A minibinder against an SCP2 domain-containing protein

The starting design is a 94-residue minibinder that rests a helix and a four-stranded sheet against a largely helical face of an SCP2 domain-containing protein from Rhodobacterales. All structures and binding outcomes here come from computational prediction, not measurement.

Target sequence: MSDHDQTIPRLPSLMGRAMRPLPLAPLSVTLSMLARRIATRHPGLFARLGHYRECRFLLDPTDLPFLLLLDLRAGGVKVSAHRRPPMAEARIAGPIAAFLGMMHGAYDGDALFFSRDLVVEGDTSAVVALRNAIDDAELDLAAELAEMAGPLKPFVQQAVSLAEKGSGVVLHRVDTLAGDWT

Starting binder sequence: ELKINKLGEFLLTFVLLFRALVIVFDDDDVEIKFKEYYYDDDDDEEEYEYELYIKKGDIEFYAYYYVKVDDEDDDFDFYFNFYLYENGELIVAN

Computed backbone of the complex, before any changes:
Amino acid sequence: MSDHDQTIPRLPSLMGRAMRPLPLAPLSVTLSMLARRIATRHPGLFARLGHYRECRFLLDPTDLPFLLLLDLRAGGVKVSAHRRPPMAEARIAGPIAAFLGMMHGAYDGDALFFSRDLVVEGDTSAVVALRNAIDDAELDLAAELAEMAGPLKPFVQQAVSLAEKGSGVVLHRVDTLAGDWT
Amino acid sequence: ELKINKLGEFLLTFVLLFRALVIVFDDDDVEIKFKEYYYDDDDDEEEYEYELYIKKGDIEFYAYYYVKVDDEDDDFDFYFNFYLYENGELIVAN
């Protein structure tokens, strides 16, 4: 069986089941607001996709009871949550911690695909383009969520901290500037 | 302003529900029923109703969510009510 340098935590089955009653409509609106905020703060992010902007990307966190569709067509930015897979040109599957860790610089994206912690189906060139765009943006989802929450920022920050401690996901940007560049 | 309050209520409610569910779901002896009802009215608003029932031993939890989403805006209304019983006795409600 494979040995690799990174051990990617999987969300415990109990936590996945506890997320089953999450109403997906408000989650979809919230995720779309977050994605549009990111697009505004990083205007070159989706421009780097070129013609791959016409692809729908299905993000399949295999330890969660729903999938996420990123739809960038017609100049928009939408993220929707689904219980069953919608139509998409590219699918990326793996534990939610792999997606979040790659996004936040905690894991090397190439290593995740090499180890098959993230598996690609469909348009692999589109996925590579998306990953490179995300890597360049140096995202911090915890910071973006906290700013969206306004007066509820302290509650959101506490919730993020608890989620990280309980599941091992990385929701904050990993700061590489405190040491040598890597 | 109003959008921020609605998002905050959703996030707080679900975080608290999630924590409660993680505590309750320490084994496989849990009955869960979850139903989603979708309504598409004439003014291009999408309405969802959710019914959640959870039973573990003598603990019963009923929750009802209502969500109204505007198709064109990043906005929603979210309402959440619940009833928690132990041994048939109401413990907490909202």

The binder's helix lays F10, F14, F18, L21 and F25 along the target from L14 to P26. Its sheet covers the target's P21–L22–P23 loop and the following helix with F34, Y50, Y65 and F76, while binder D74 forms a salt bridge with target R36. Every edit is to the binder.

Mutant 1. I4→A/G8→P is predicted to diminish binding sharply relative to the start. Binder I4 only grazes target M148 through P151, and G8 grazes target L152, yet the mutant cannot be placed reliably. Proline may disrupt the binding helix, though its effect is not isolated.

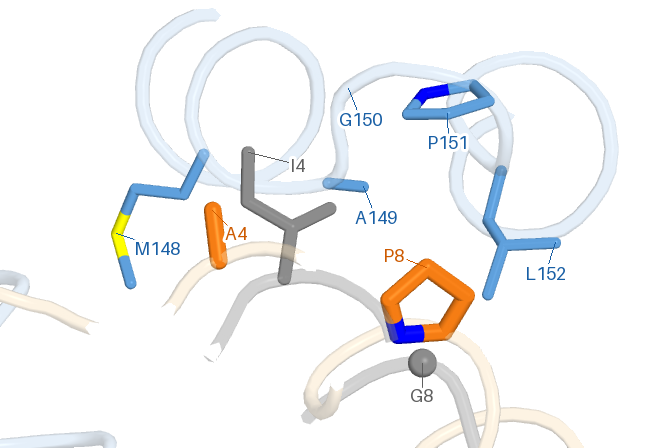
I4→A/G8→P overlaid on the earlier pose near target M148 through L152, with old side chains gray, new ones orange and target residues blue. In every panel, a dashed line is a polar contact in that particular model; the description keeps to bonds found in a majority of the models.

Mutant 2. With D26→I/F76→M, predicted binding again falls far below the start. Binder D26 brushes target L14, and F76 rests on target P26 and V29. Losing that aromatic cover could be costly, but the mutant has no dependable pose to show it.

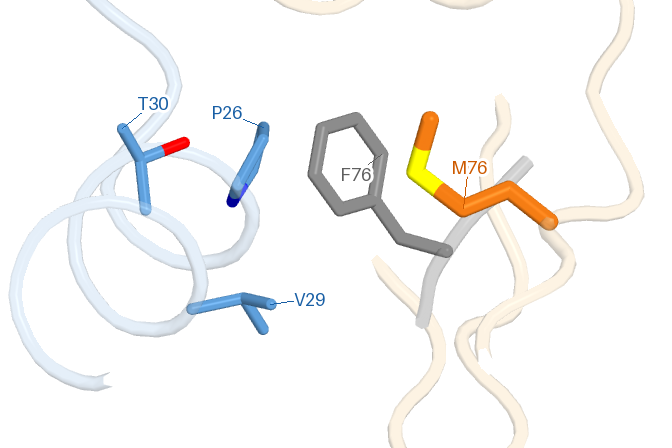
F76→M overlaid on the earlier pose, beside target P26, V29 and T30.

Mutant 3. L21→Q/D74→E is expected to diminish binding greatly, so the start remains the best design so far. Glutamine puts a polar amide where leucine meets the nonpolar target A18 and P21, and glutamate lengthens the side chain paired with target R36. Either might hurt, and the new contacts are uncertain.

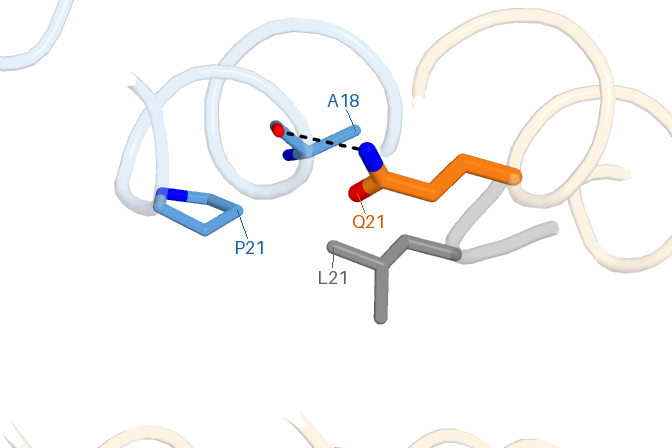
L21→Q beside target A18 and P21.

Mutant 4. F25→M/D74→N is predicted to boost binding. Methionine keeps the ring's contacts with target R17 and A18 but leaves target L14, which binder D26 now meets. Asparagine trades the salt bridge to target R36 for a hydrogen bond, suggesting that position 74 needs no charge. Binder Y50 also gains a hydrogen bond to the backbone of target A25. Both edits carry forward.

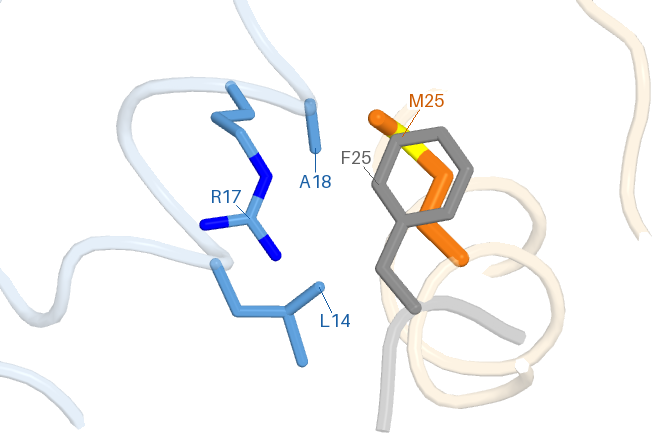
F25→M alongside target L14, R17 and A18.

Mutant 5. Y50→W/Y65→L brings a further predicted boost, and both edits are kept. Binder Y50 touches target P23 and P26 and hydrogen-bonds to the A25 backbone, whereas tryptophan bonds to the backbone of target P21 and lies against L22 and P23. Binder L65 retains the tyrosine's contact with target P23 and adds P26. An indole plausibly suits this loop because it offers both a broad nonpolar face and a hydrogen-bond donor.

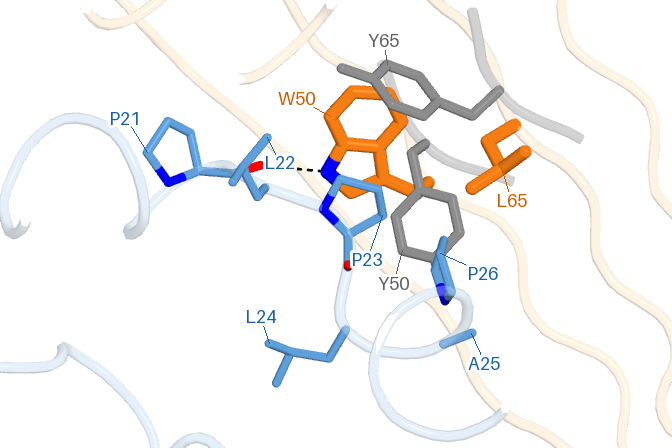
Y50→W/Y65→L along target P21 through P26.

Mutant 6. M25→L/F34→T is predicted to diminish binding steeply against the best design so far. Leucine keeps target A18 and gains a backbone hydrogen bond with R17, but loses methionine's contact with P21. Threonine reaches only target P21, where phenylalanine also covers R20 and R83. Thinner coverage around the loop is a likely cost.

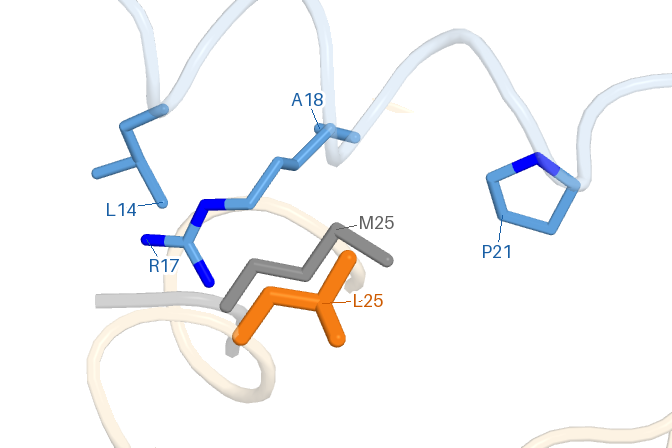
M25→L near target L14, R17, A18 and P21.

Mutant 7. For F10→Y/L12→H, the prediction is a large loss of binding. Binder F10 sits against target P26 and V29, and L12 against target L152 and F155. No trustworthy placement emerges for the mutant, perhaps because both edits bring polar groups to nonpolar patches.

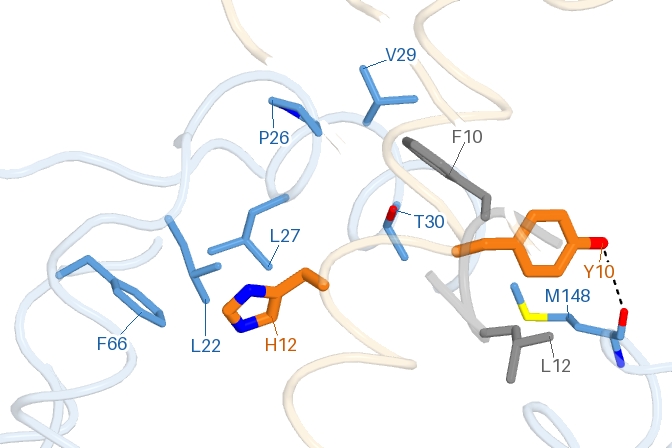
F10→Y/L12→H among target residues including L22, P26, V29 and M148.

Mutant 8. E9→H/L17→E greatly diminishes predicted binding. Position 9 skims target L152 with either side chain, while glutamate loses leucine's light touch on target L22 and P23. Binder F10 also leaves target P26 and V29, and V15 leaves target F155. A charge beside the nonpolar loop may shift the whole helix.

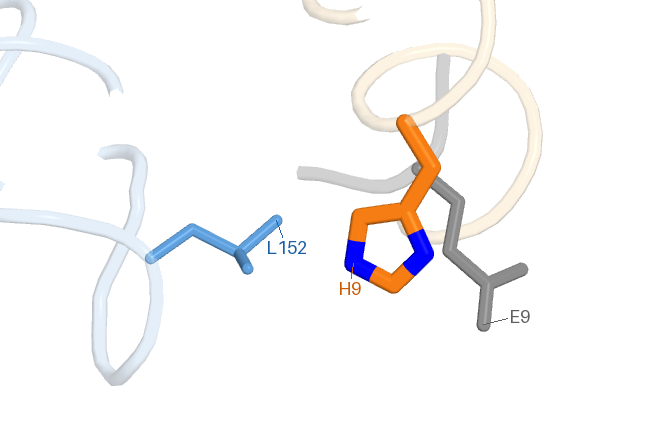
E9→H next to target L152.

Mutant 9. W50→Y/N74→D restores two starting residues and is predicted to diminish binding sharply. Tyrosine preserves the hydrogen bond to target P21 and the loop contacts, but binder Y48 loses target P23 and its bond to the L24 backbone. Aspartate, despite its charge, fails to hold target R36 as asparagine does. Either loss could matter.

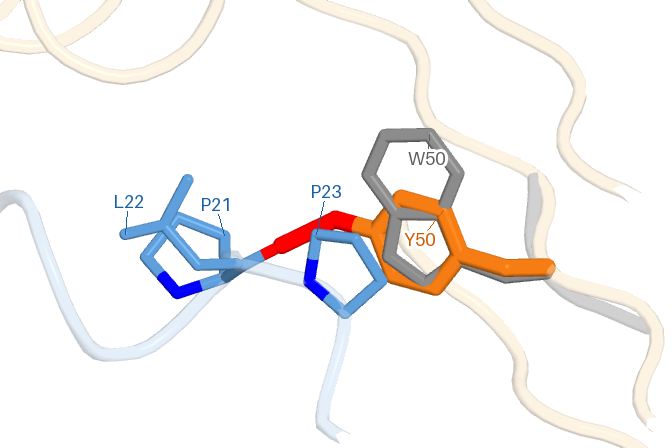
W50→Y against target P21, L22 and P23.

Mutant 10. F10→L/L21→M is expected to boost binding and becomes the best design so far. Leucine meets target P26 and V29 just as phenylalanine does, and methionine keeps target A18 and P21 while giving up L22. These local contacts do not explain the gain. It may come from a change in seating, since binder L17 now rests on target P23 and binder D71 forms a salt bridge with target R36.

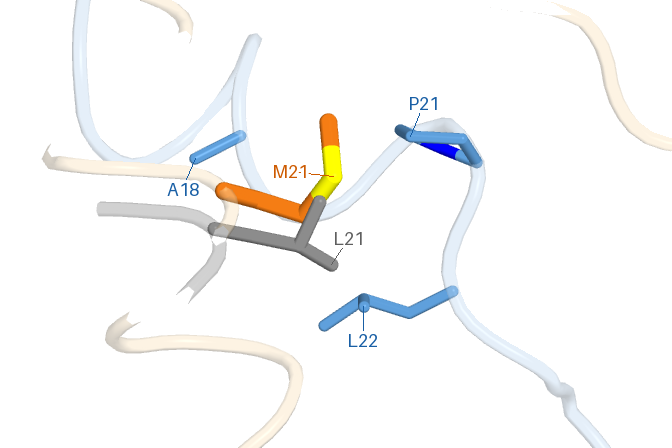
L21→M beside target A18, P21 and L22.

Mutant 11. Predicted binding drops heavily with E36→M/D71→N. Beforehand, binder E36 forms a salt bridge with target R83, and binder D71 with target R36 and K78. Neutralizing both acids leaves the binder without a reliable position, which suggests that at least one of them helps anchor it.

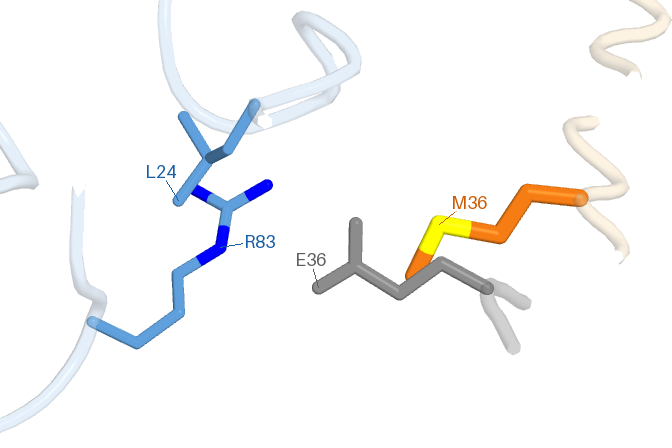
E36→M near target L24 and R83.

Mutant 12. E9→Y/L10→F is predicted to diminish binding greatly. Tyrosine loses glutamate's faint contact with target L152, while phenylalanine takes over leucine's contacts with target P26 and V29. The bridge from binder D71 to target R36 disappears. Since it arrived together with L10, the smaller side chain may help it form.

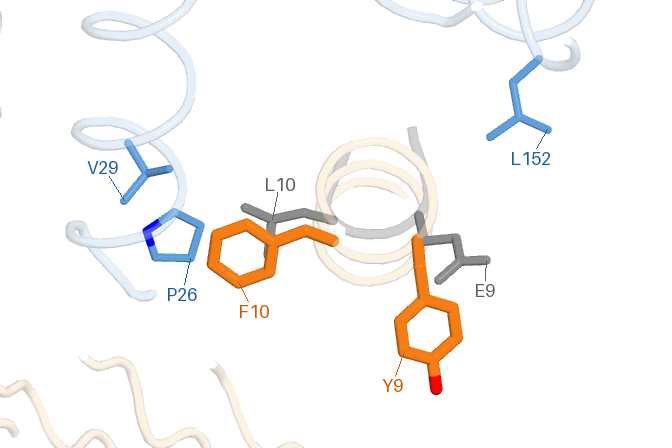
E9→Y/L10→F with target P26, V29 and L152.

Mutant 13. F34→R/V67→S leaves modelled binding much weaker. Arginine retains target P21 and R83 and adds a hydrogen bond to the R20 backbone, but its positive charge probably repels R83. Serine gives up valine's contact with target A25 and merely brushes P26. Binder L10, L11 and F14 lose contacts too.

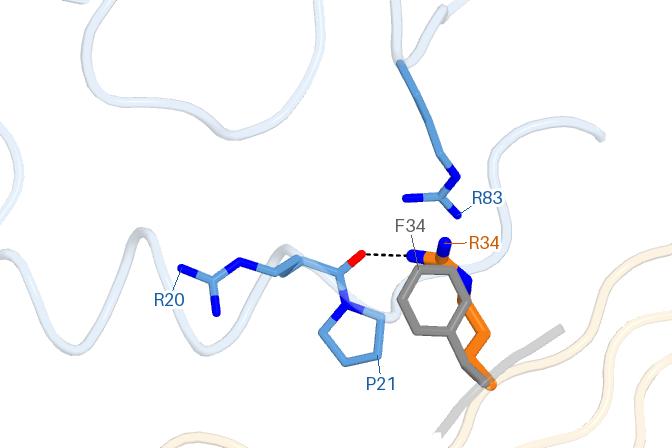
F34→R among target R20, P21 and R83.

Mutant 14. L7→V/M25→D is expected to diminish binding severely. The shorter valine keeps target M33 and M148 but no longer reaches T30. Aspartate abandons methionine's contacts with target A18 and P21 and only grazes L14, as might be expected of a short, charged side chain facing a nonpolar surface.

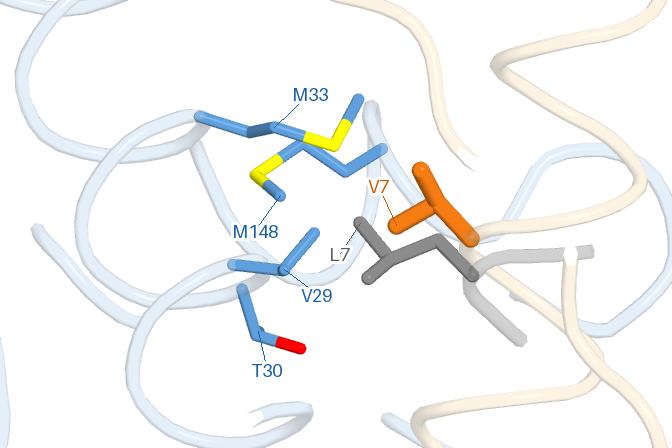
L7→V beside target V29, T30, M33 and M148.

Mutant 15. M21→L/W50→Y brings a large predicted fall in binding. Both new side chains preserve the old contacts, with leucine adding target L22 and tyrosine adding nonpolar contact with target P21. However, binder M25 leaves target P21, and binder Y48 loses target P23 and L24 as in mutant 9. The repetition suggests that tryptophan helps position Y48.

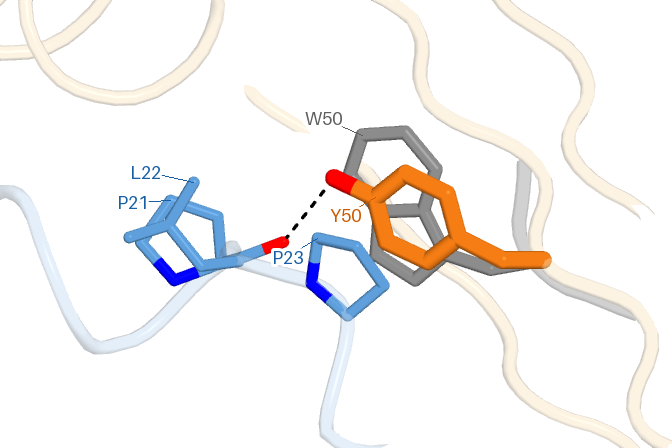
W50→Y at the target loop of P21, L22 and P23.

Mutant 16. M25→L/F34→P is predicted to diminish binding. Leucine keeps target A18 but exchanges P21 for R17. Proline retains target P21 without phenylalanine's reach to R83, and binder E36 also lies less closely against that arginine. Proline may additionally distort the strand.

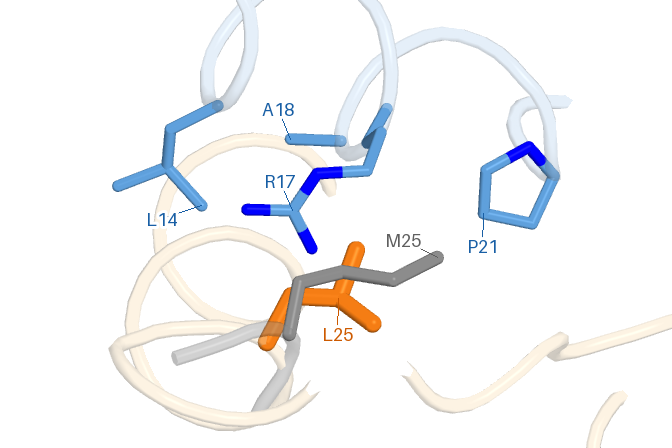
M25→L with target L14, R17, A18 and P21.

Mutant 17. With N5→G/M25→N, predicted binding diminishes. Glycine removes the contact with target P151, and asparagine meets target R17 instead of A18 and P21. Lost nonpolar contact and a more flexible helix are both possible causes.

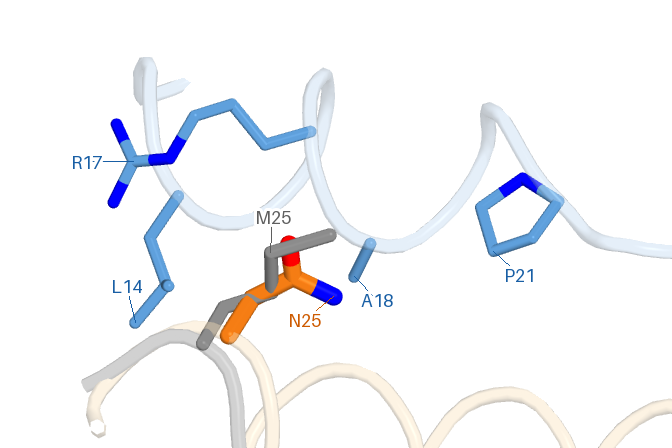
M25→N near target L14, R17, A18 and P21.

The best design overall is mutant 10, which differs from the start by F10→L/L21→M/F25→M/Y50→W/Y65→L/D74→N. It is predicted to bind far better than the start, with a confidently modelled interface.

Final binder sequence: ELKINKLGELLLTFVLLFRAMVIVMDDDDVEIKFKEYYYDDDDDEEEYEWELYIKKGDIEFYAYLYVKVDDEDNDFDFYFNFYLYENGELIVAN

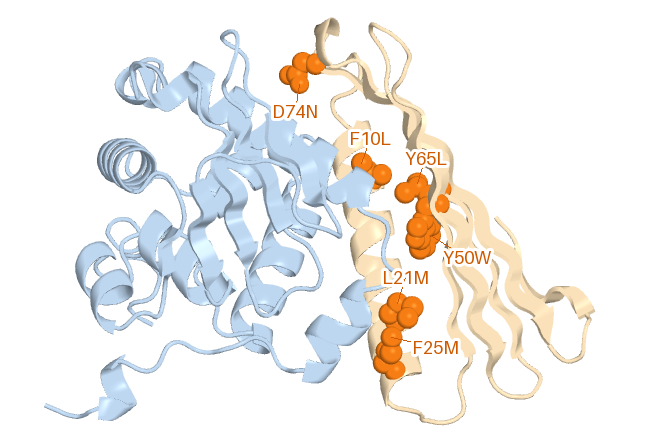
The final complex, with the target pale blue, the binder pale orange and side chains that differ from the start as orange spheres.

The predictions favor a binder that surrounds the target's P21–L22–P23 loop and its flanking helices with nonpolar side chains. Because edits come in pairs, preferences at single positions remain inferences. On the binder's helix, the favored set has leucine at 10 against target P26 and V29, and methionines at 21 and 25 over target A18 and P21, supported by binder L7, F14 and F18. On the sheet, it has phenylalanine at 34, leucine at 65, and the aromatic hydrogen-bond donors Y48 and W50 engaging the target's backbone, with binder F76 covering target V29 and M33.

Around this core, the predictions favor acids at binder 36 and 71, paired with target R83 and with target R36 and K78 respectively, and a neutral asparagine at 74 bonded to target R36. They disfavor proline or glycine in the binding helix, polar replacements on its nonpolar face, small or positive side chains at 34, a return to tyrosine at 50, and neutralizing both of those acids.